# Nanobody variants against a SnoaL-like protein

The target is a SnoaL-like domain-containing protein from Alphaproteobacteria. Its binding site combines a partly hydrophobic helical surface with neighbouring loops.

Target sequence: MTVKLPQPLVDYFAAKNRHDIDGMLIPFSPHATVRDEGKTHQGAVAIRDWMEATTRKYRVTVEVADATADGNAWRVAGIVSGNFPGSPATLHYNFTLADEGITRLDIGA

Starting nanobody: QLQLVESGGGLVQAGGSMRLSCAASRNVAGMFVGWHRQAPGKQRELVAKIYYDASAYADSVKGRFTISRDNTKNTVYLQMNSLKVEDTAVYYCAAFDIRSSTTYWGQGTQVTVSS

Predicted structure:
Amino acid sequence: MTVKLPQPLVDYFAAKNRHDIDGMLIPFSPHATVRDEGKTHQGAVAIRDWMEATTRKYRVTVEVADATADGNAWRVAGIVSGNFPGSPATLHYNFTLADEGITRLDIGA
Amino acid sequence: QLQLVESGGGLVQAGGSMRLSCAASRNVAGMFVGWHRQAPGKQRELVAKIYYDASAYADSVKGRFTISRDNTKNTVYLQMNSLKVEDTAVYYCAAFDIRSSTTYWGQGTQVTVSS
């Protein structure tokens, strides 16, 4: 049974689907960490650069298919469409939330 | 160096409205600018933040408070509606420069909500 996403995650995916980099970034703590494709992006500048590069290259949209919560951790299964061979693909977004927003995001298959 | 000066605080009855202003000494559009508050005996908490045209709010103020900016005046506003006694606190403007990882704080402005 799918639970309702916390507002920072709702805002993140909505902005991602609009390709709105500033909207994607604001839900994050400025001290957050993102891990994607075996690379780590630490802090707001690195995360913003990662968002710009991946959005420019792939123009992705995400349909949330499932989400589960475990305390401050949220595991979201997303069906990702974009400019890449084999689209669409299912990716897993593992978020950690705190008062200041998203503090960690690990993306994997 | 960045200076932030808050204004607009004071006494207001519960259910009332108030607008806080944070005047910056230079352009802060590329920074995370936020309003934080600290009630007596409590830790400082984020209330709202803005980055360019994107904004985010604490759950406790969502729907009642609106953050906005006027880049021609280097000023960030917090419009507070439907005020509650629990909103009583010192409100601080803060700017976080993502490039230098530097946080700048204002001196704070008192907001007192009476029943």

Numbering runs sequentially along each chain rather than by an antibody scheme. The target's helices contribute Asp22, Leu25, Ile26, Ala44, Val45 and Arg48, and its loops add Phe28, Pro30, His31, Asp99 and Glu100.

All structures and changes in binding here are computed, not measured. Each variant is compared with the template, the best design so far, which is initially the starting nanobody.

## S55T

Binder Ser55, in CDR2, only grazes target Ile26. The S55T form is predicted to grip the target about as tightly as the template. Threonine stays just as peripheral, so its extra methyl group probably buries little surface.

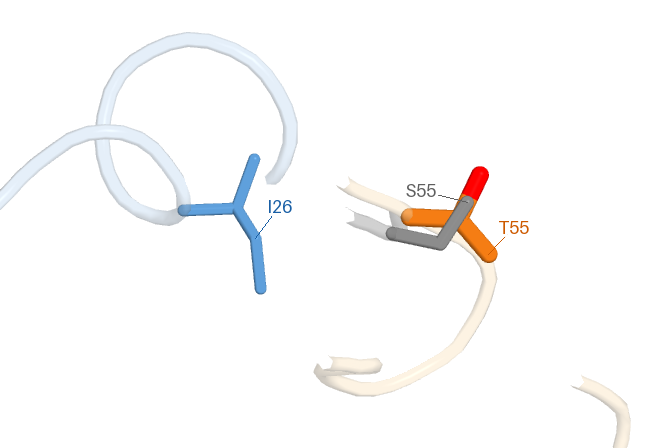
S55T beside target Ile26, with the old side chain gray, the new one orange and target residues blue. Each close-up shows one of several predicted models, with close polar atoms joined by dashes; some don't hold up in repeat predictions, and the text doesn't count them.

## K49L

Binder Lys49, in CDR2, lies against target Ile26 and hydrogen-bonds to the backbone of Ile26, Phe28 and Glu100. Predicted affinity following K49L turns out far lower. No reliable bound structure emerges. Leucine is hydrophobic like lysine's stem, so the likely loss is the ammonium tip, which donates hydrogen bonds to backbone carbonyls.

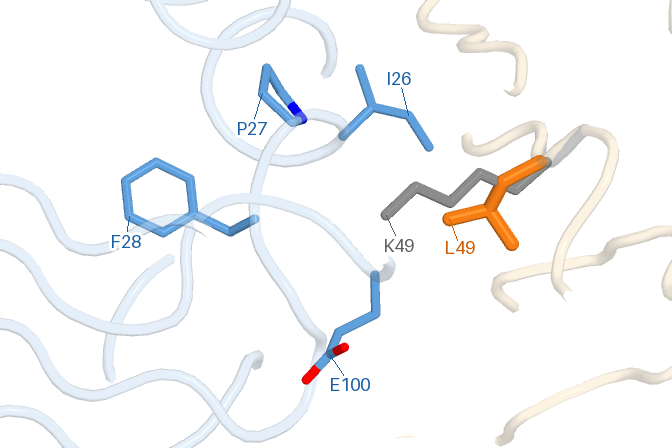
K49L overlaid on the template's pose, with target Ile26, Pro27, Phe28 and Glu100.

## F96Y

Binder Phe96, in CDR3, rests on target Pro30 and His31. For the F96Y variant, computed affinity holds roughly steady. Tyrosine keeps the same partners, suggesting that the ring does the work and the hydroxyl adds little.

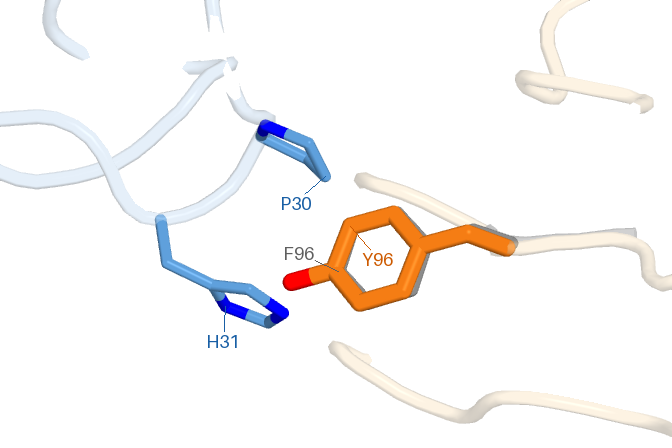
F96Y with target Pro30 and His31.

## K49D

This substitution reverses the charge of binder Lys49, the donor to the target's backbone. Swap in K49D and the nanobody is predicted to be a far weaker binder. Its placement becomes uncertain. Aspartate is short, cannot donate these bonds and may be repelled by target Glu100.

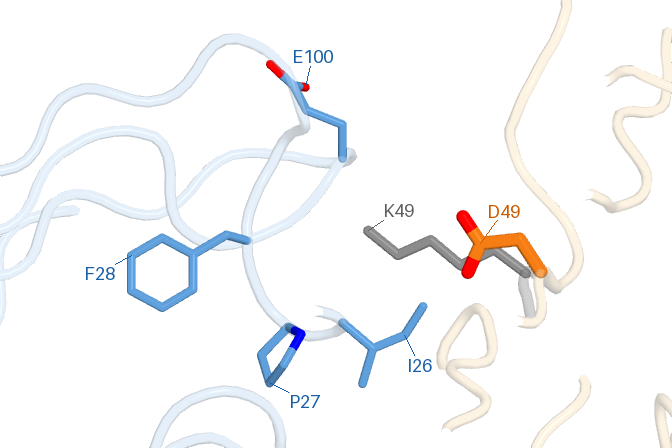
K49D overlaid on the template's pose, with target Ile26, Pro27, Phe28 and Glu100.

## F32L+A56Y

Binder Phe32, in CDR1, contacts target Leu25 and Ile26, while Ala56 in CDR2 brushes Ile26. The variant is expected to associate far less readily than the template, and it has no dependable modelled complex. Tyrosine may crowd Ile26, or leucine may fit poorly, but their effects cannot be separated.

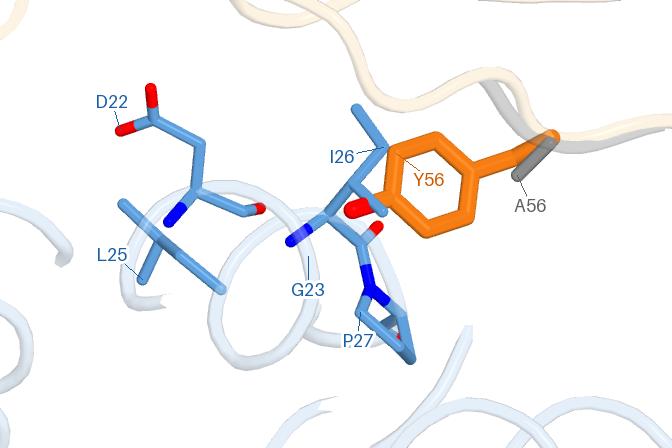
A56Y overlaid on the template's pose, with target Asp22, Gly23, Leu25, Ile26 and Pro27.

## K49S

Serine puts a small polar group where binder Lys49 reaches the target's backbone. The K49S form is predicted to grip far less tightly, with no convincing bound arrangement. A hydroxyl can donate a hydrogen bond, but serine probably lacks the necessary reach and charge.

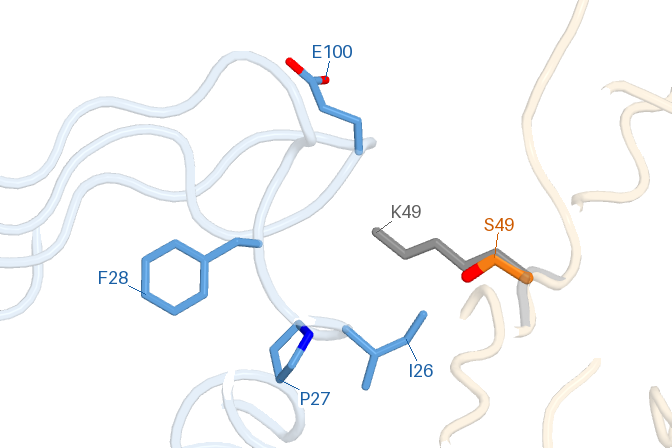
K49S overlaid on the template's pose, with target Ile26, Pro27, Phe28 and Glu100.

## I98R+R99V

In the binder's CDR3, Ile98 sits against target Ala44 and Val45, and Arg99 skims Val45. Modelled affinity following I98R+R99V turns out far lower, and the new contacts cannot be assigned. A bulky charge on this nonpolar patch is a plausible cause, though I98R is not tested alone.

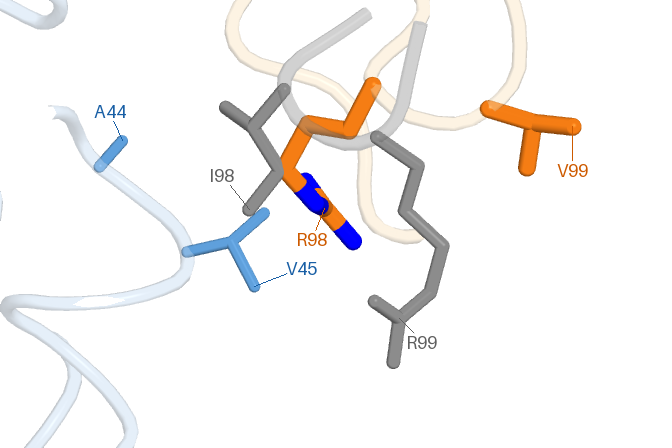
I98R+R99V overlaid on the template's pose, with target Ala44 and Val45.

## R99L

Here only binder Arg99, at the fringe of target Val45, changes. For the R99L variant, predicted affinity stays about level. Leucine makes the same marginal contact, so the positive charge appears dispensable.

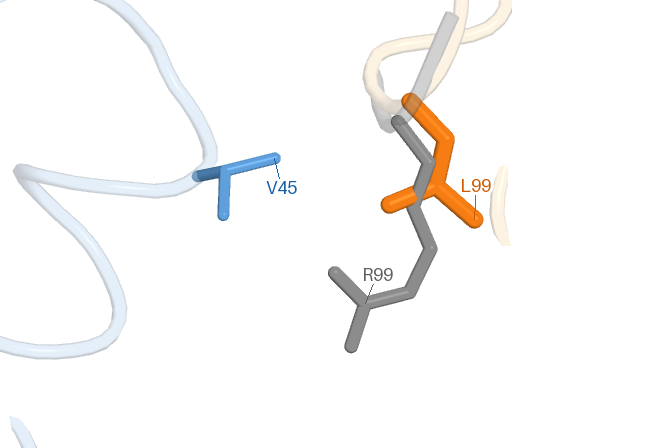
R99L with target Val45.

## S55W

Binder Ser55, at the edge of target Ile26, takes the largest side chain. With S55W, the nanobody ends up a weaker binder in the prediction, without a well-defined position on the target. The indole ring may be too bulky for this edge.

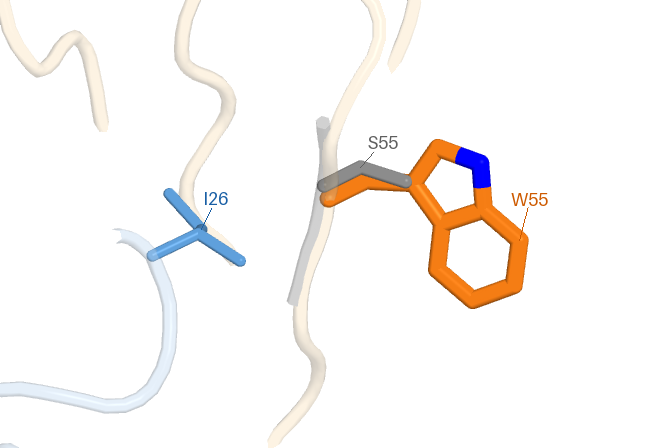
S55W with target Ile26.

## Y51A

Binder Tyr51, in CDR2, presses against target Asp22 and Leu25 and hydrogen-bonds to Arg48. The Y51A variant is expected to associate far less readily, and no trustworthy complex results. Alanine removes both ring and hydroxyl, probably sacrificing packing and polar bonding together.

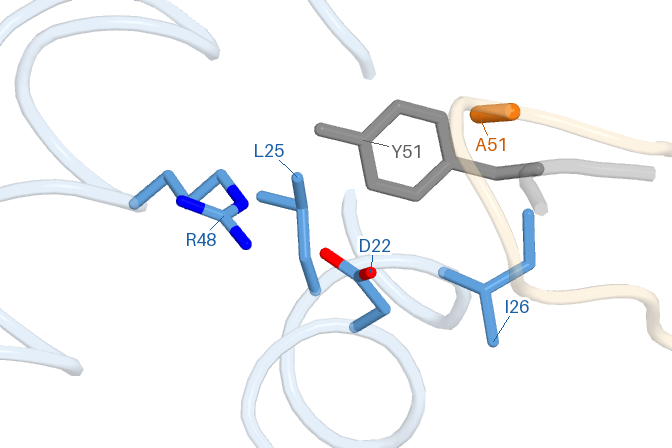
Y51A with target Asp22, Leu25, Ile26 and Arg48.

## I98G

Glycine removes the side chain with which binder Ile98 covers target Ala44 and Val45. The I98G form is predicted to grip about as tightly as the template. Gly98 scarcely reaches Val45, but binder Phe32 gains contact with target Pro30 and Ala44, and binder Tyr51 now lies against Arg48. These adjustments may offset the loss.

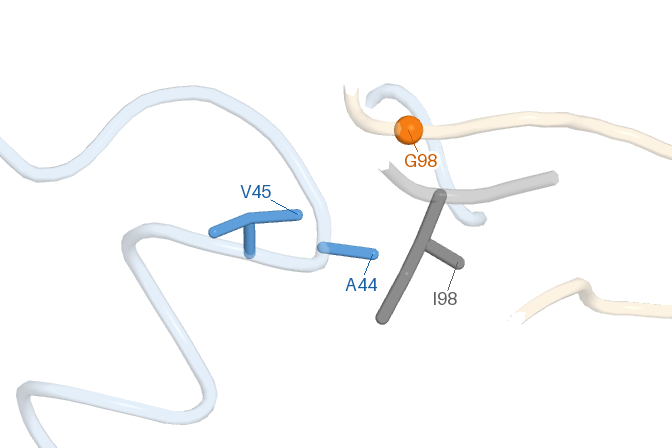
I98G with target Ala44 and Val45.

## F32D+F96S

Polar residues replace binder Phe32, on target Leu25 and Ile26, and binder Phe96, on Pro30 and His31. Computed affinity following F32D+F96S turns out far lower, with no reliable binding geometry. Lost hydrophobic surface or a charge beside nonpolar residues could explain this, and either substitution may be responsible.

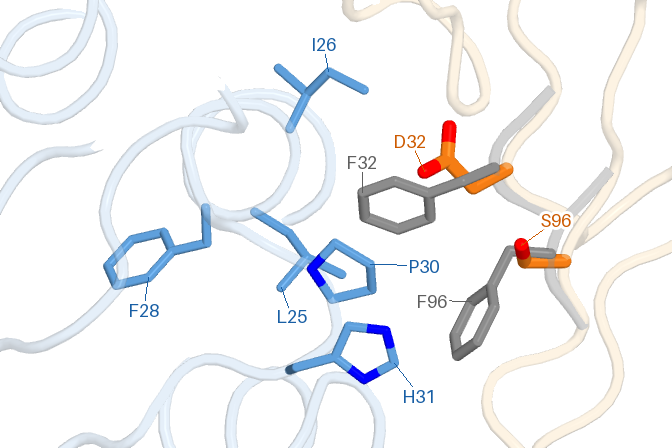
F32D+F96S overlaid on the template's pose, with target Leu25, Ile26, Phe28, Pro30 and His31.

## S55I

Binder Ser55, lightly touching target Ile26, becomes branched and hydrophobic. For the S55I variant, predicted affinity holds about steady. The contact remains slight, and binder Tyr51 loses its hydrogen bond to target Arg48. That bond may therefore matter less than the tyrosine's packing.

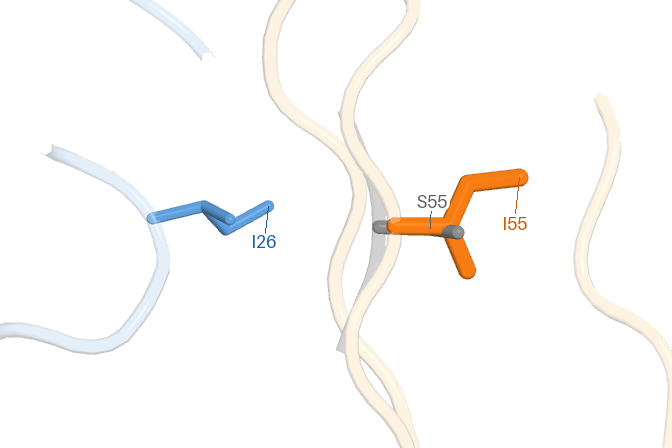
S55I with target Ile26.

## K49I

Isoleucine replaces binder Lys49, which rests on target Ile26 and bonds to the nearby backbone. Swap in K49I and the model gives a far weaker binder that it cannot place securely. Hydrophobic, acidic and small polar replacements all fare alike, which points to a need for a long, positively charged donor.

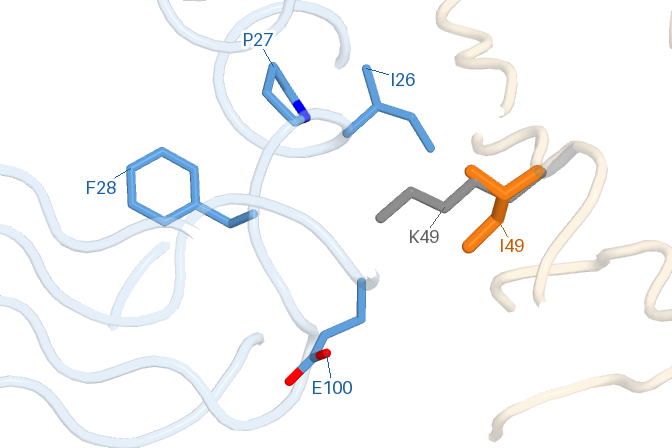
K49I overlaid on the template's pose, with target Ile26, Pro27, Phe28 and Glu100.

## S55T+R99V

Binder Ser55 and Arg99 make glancing contact with target Ile26 and Val45, respectively. The S55T+R99V variant is expected to associate more readily, and it becomes the template. Both new side chains remain marginal, so the contacts do not explain the gain. S55T alone is neutral, which leaves either R99V or the combination as the cause.

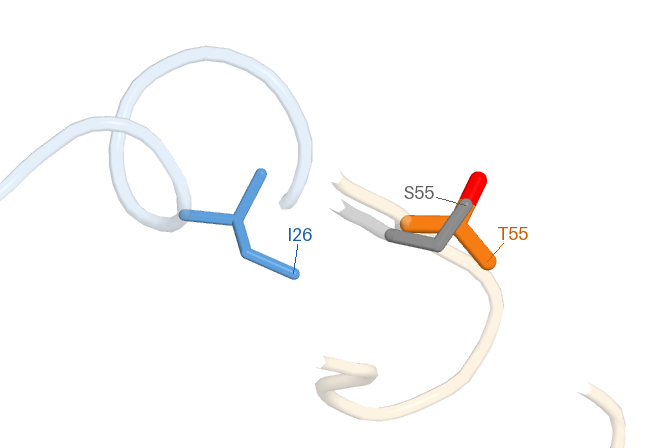
S55T in the paired variant, with target Ile26.

## F32H

In the new template, binder Phe32 meets target Leu25, Ile26 and Pro30. The F32H form is predicted to grip far less tightly, and its bound structure is uncertain. Histidine is aromatic but polar, and these nonpolar side chains probably cannot repay the cost of stripping water from its nitrogens.

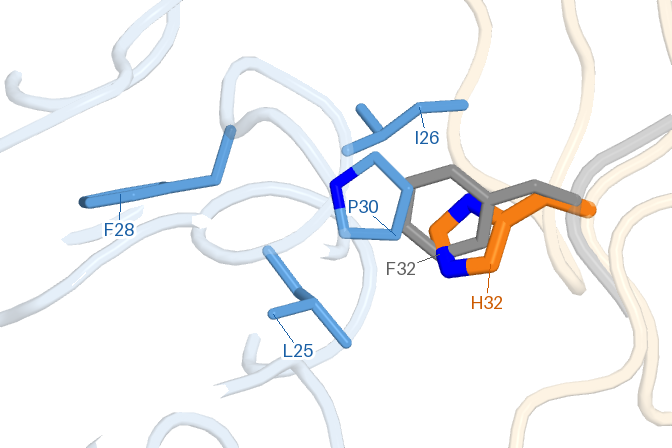
F32H overlaid on the template's pose, with target Leu25, Ile26, Phe28 and Pro30.

## M31W

Binder Met31, in CDR1, has no consistent contact with the target. Predicted affinity following M31W turns out higher, and the substitution joins S55T+R99V in the template. Tryptophan finds no lasting partner either. It might influence the loop's shape, but the contacts offer no explanation.

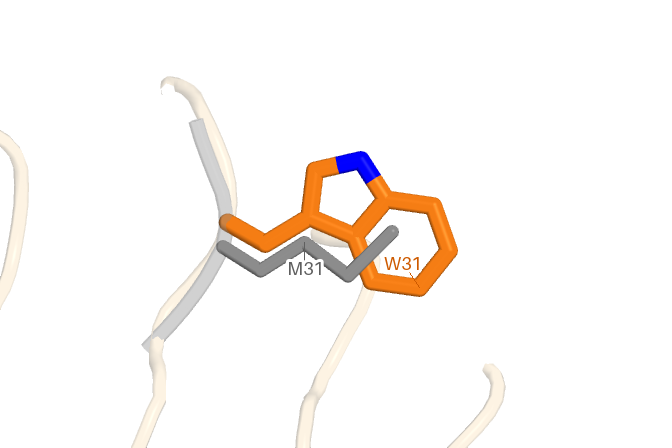
M31W, with no target residue near enough to draw.

## F32I

Binder Phe32, lying against target Leu25 and Ile26, trades its ring for a branched aliphatic chain. For the F32I variant, predicted affinity improves greatly, and it becomes the template.

Ile32 itself makes no persistent target contact. Elsewhere, binder Tyr51 gains packing against target Ile26, and framework His36 meets target Glu100. Binder Glu45 also approaches target Asp99, a potentially unfavorable pairing of like charges. The smaller nonpolar side chain may let the nanobody settle more snugly. Leucine is similar in size, but its earlier result includes A56Y and a different template, so the two cannot be compared directly.

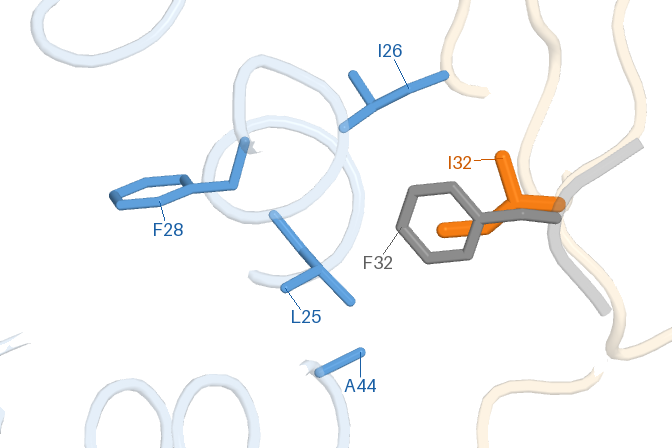
F32I with target Leu25, Ile26, Phe28 and Ala44.

## F96M

Flexible methionine replaces the ring of binder Phe96 on target Pro30 and His31. With F96M, the nanobody is predicted to end up a weaker binder, so the template keeps phenylalanine. Met96 retains Pro30 but loses His31, and binder His36 loses target Glu100. A flat ring probably spans this loop better.

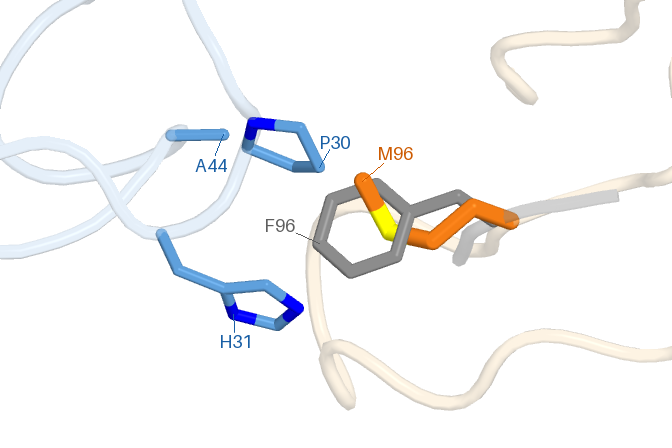
F96M with target Pro30, His31 and Ala44.

## M31W+F32I+S55T+R99V

The best design in the series carries these four substitutions. It is predicted to bind far better than the starting nanobody, and its interface is modelled with confidence.

Final sequence: QLQLVESGGGLVQAGGSMRLSCAASRNVAGWIVGWHRQAPGKQRELVAKIYYDATAYADSVKGRFTISRDNTKNTVYLQMNSLKVEDTAVYYCAAFDIVSSTTYWGQGTQVTVSS

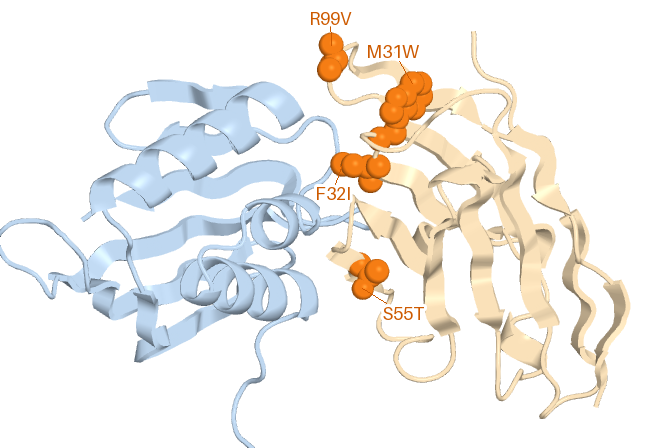
The whole final complex, with the target pale blue, the binder pale orange and the side chains changed by M31W+F32I+S55T+R99V as orange spheres.

## What this target wants from a binder

The predictions favor a binder with Lys49 bonding to the backbone of target Ile26, Phe28 and Glu100, Tyr51 covering target Asp22, Leu25 and Ile26, and an aromatic ring at position 96 across target Pro30 and His31. Binder Tyr52, Ala54 and Ala56 add packing around target Asp22 and Ile26. Framework His36 and Leu46 meet target Glu100, and Leu46 forms a backbone hydrogen bond to target Asp99.

Around this core, the predictions favor isoleucine at binder position 32, tryptophan at 31, and Thr55 paired with Val99, although none makes substantial direct contact. Position 98 accepts isoleucine or glycine.

They disfavor replacing Lys49, trimming Tyr51 to alanine, removing the ring at 96, and placing a polar residue at 32 or tryptophan at 55. Tyrosine at 56 and arginine at 98 are also suspect, though each appears only alongside another substitution.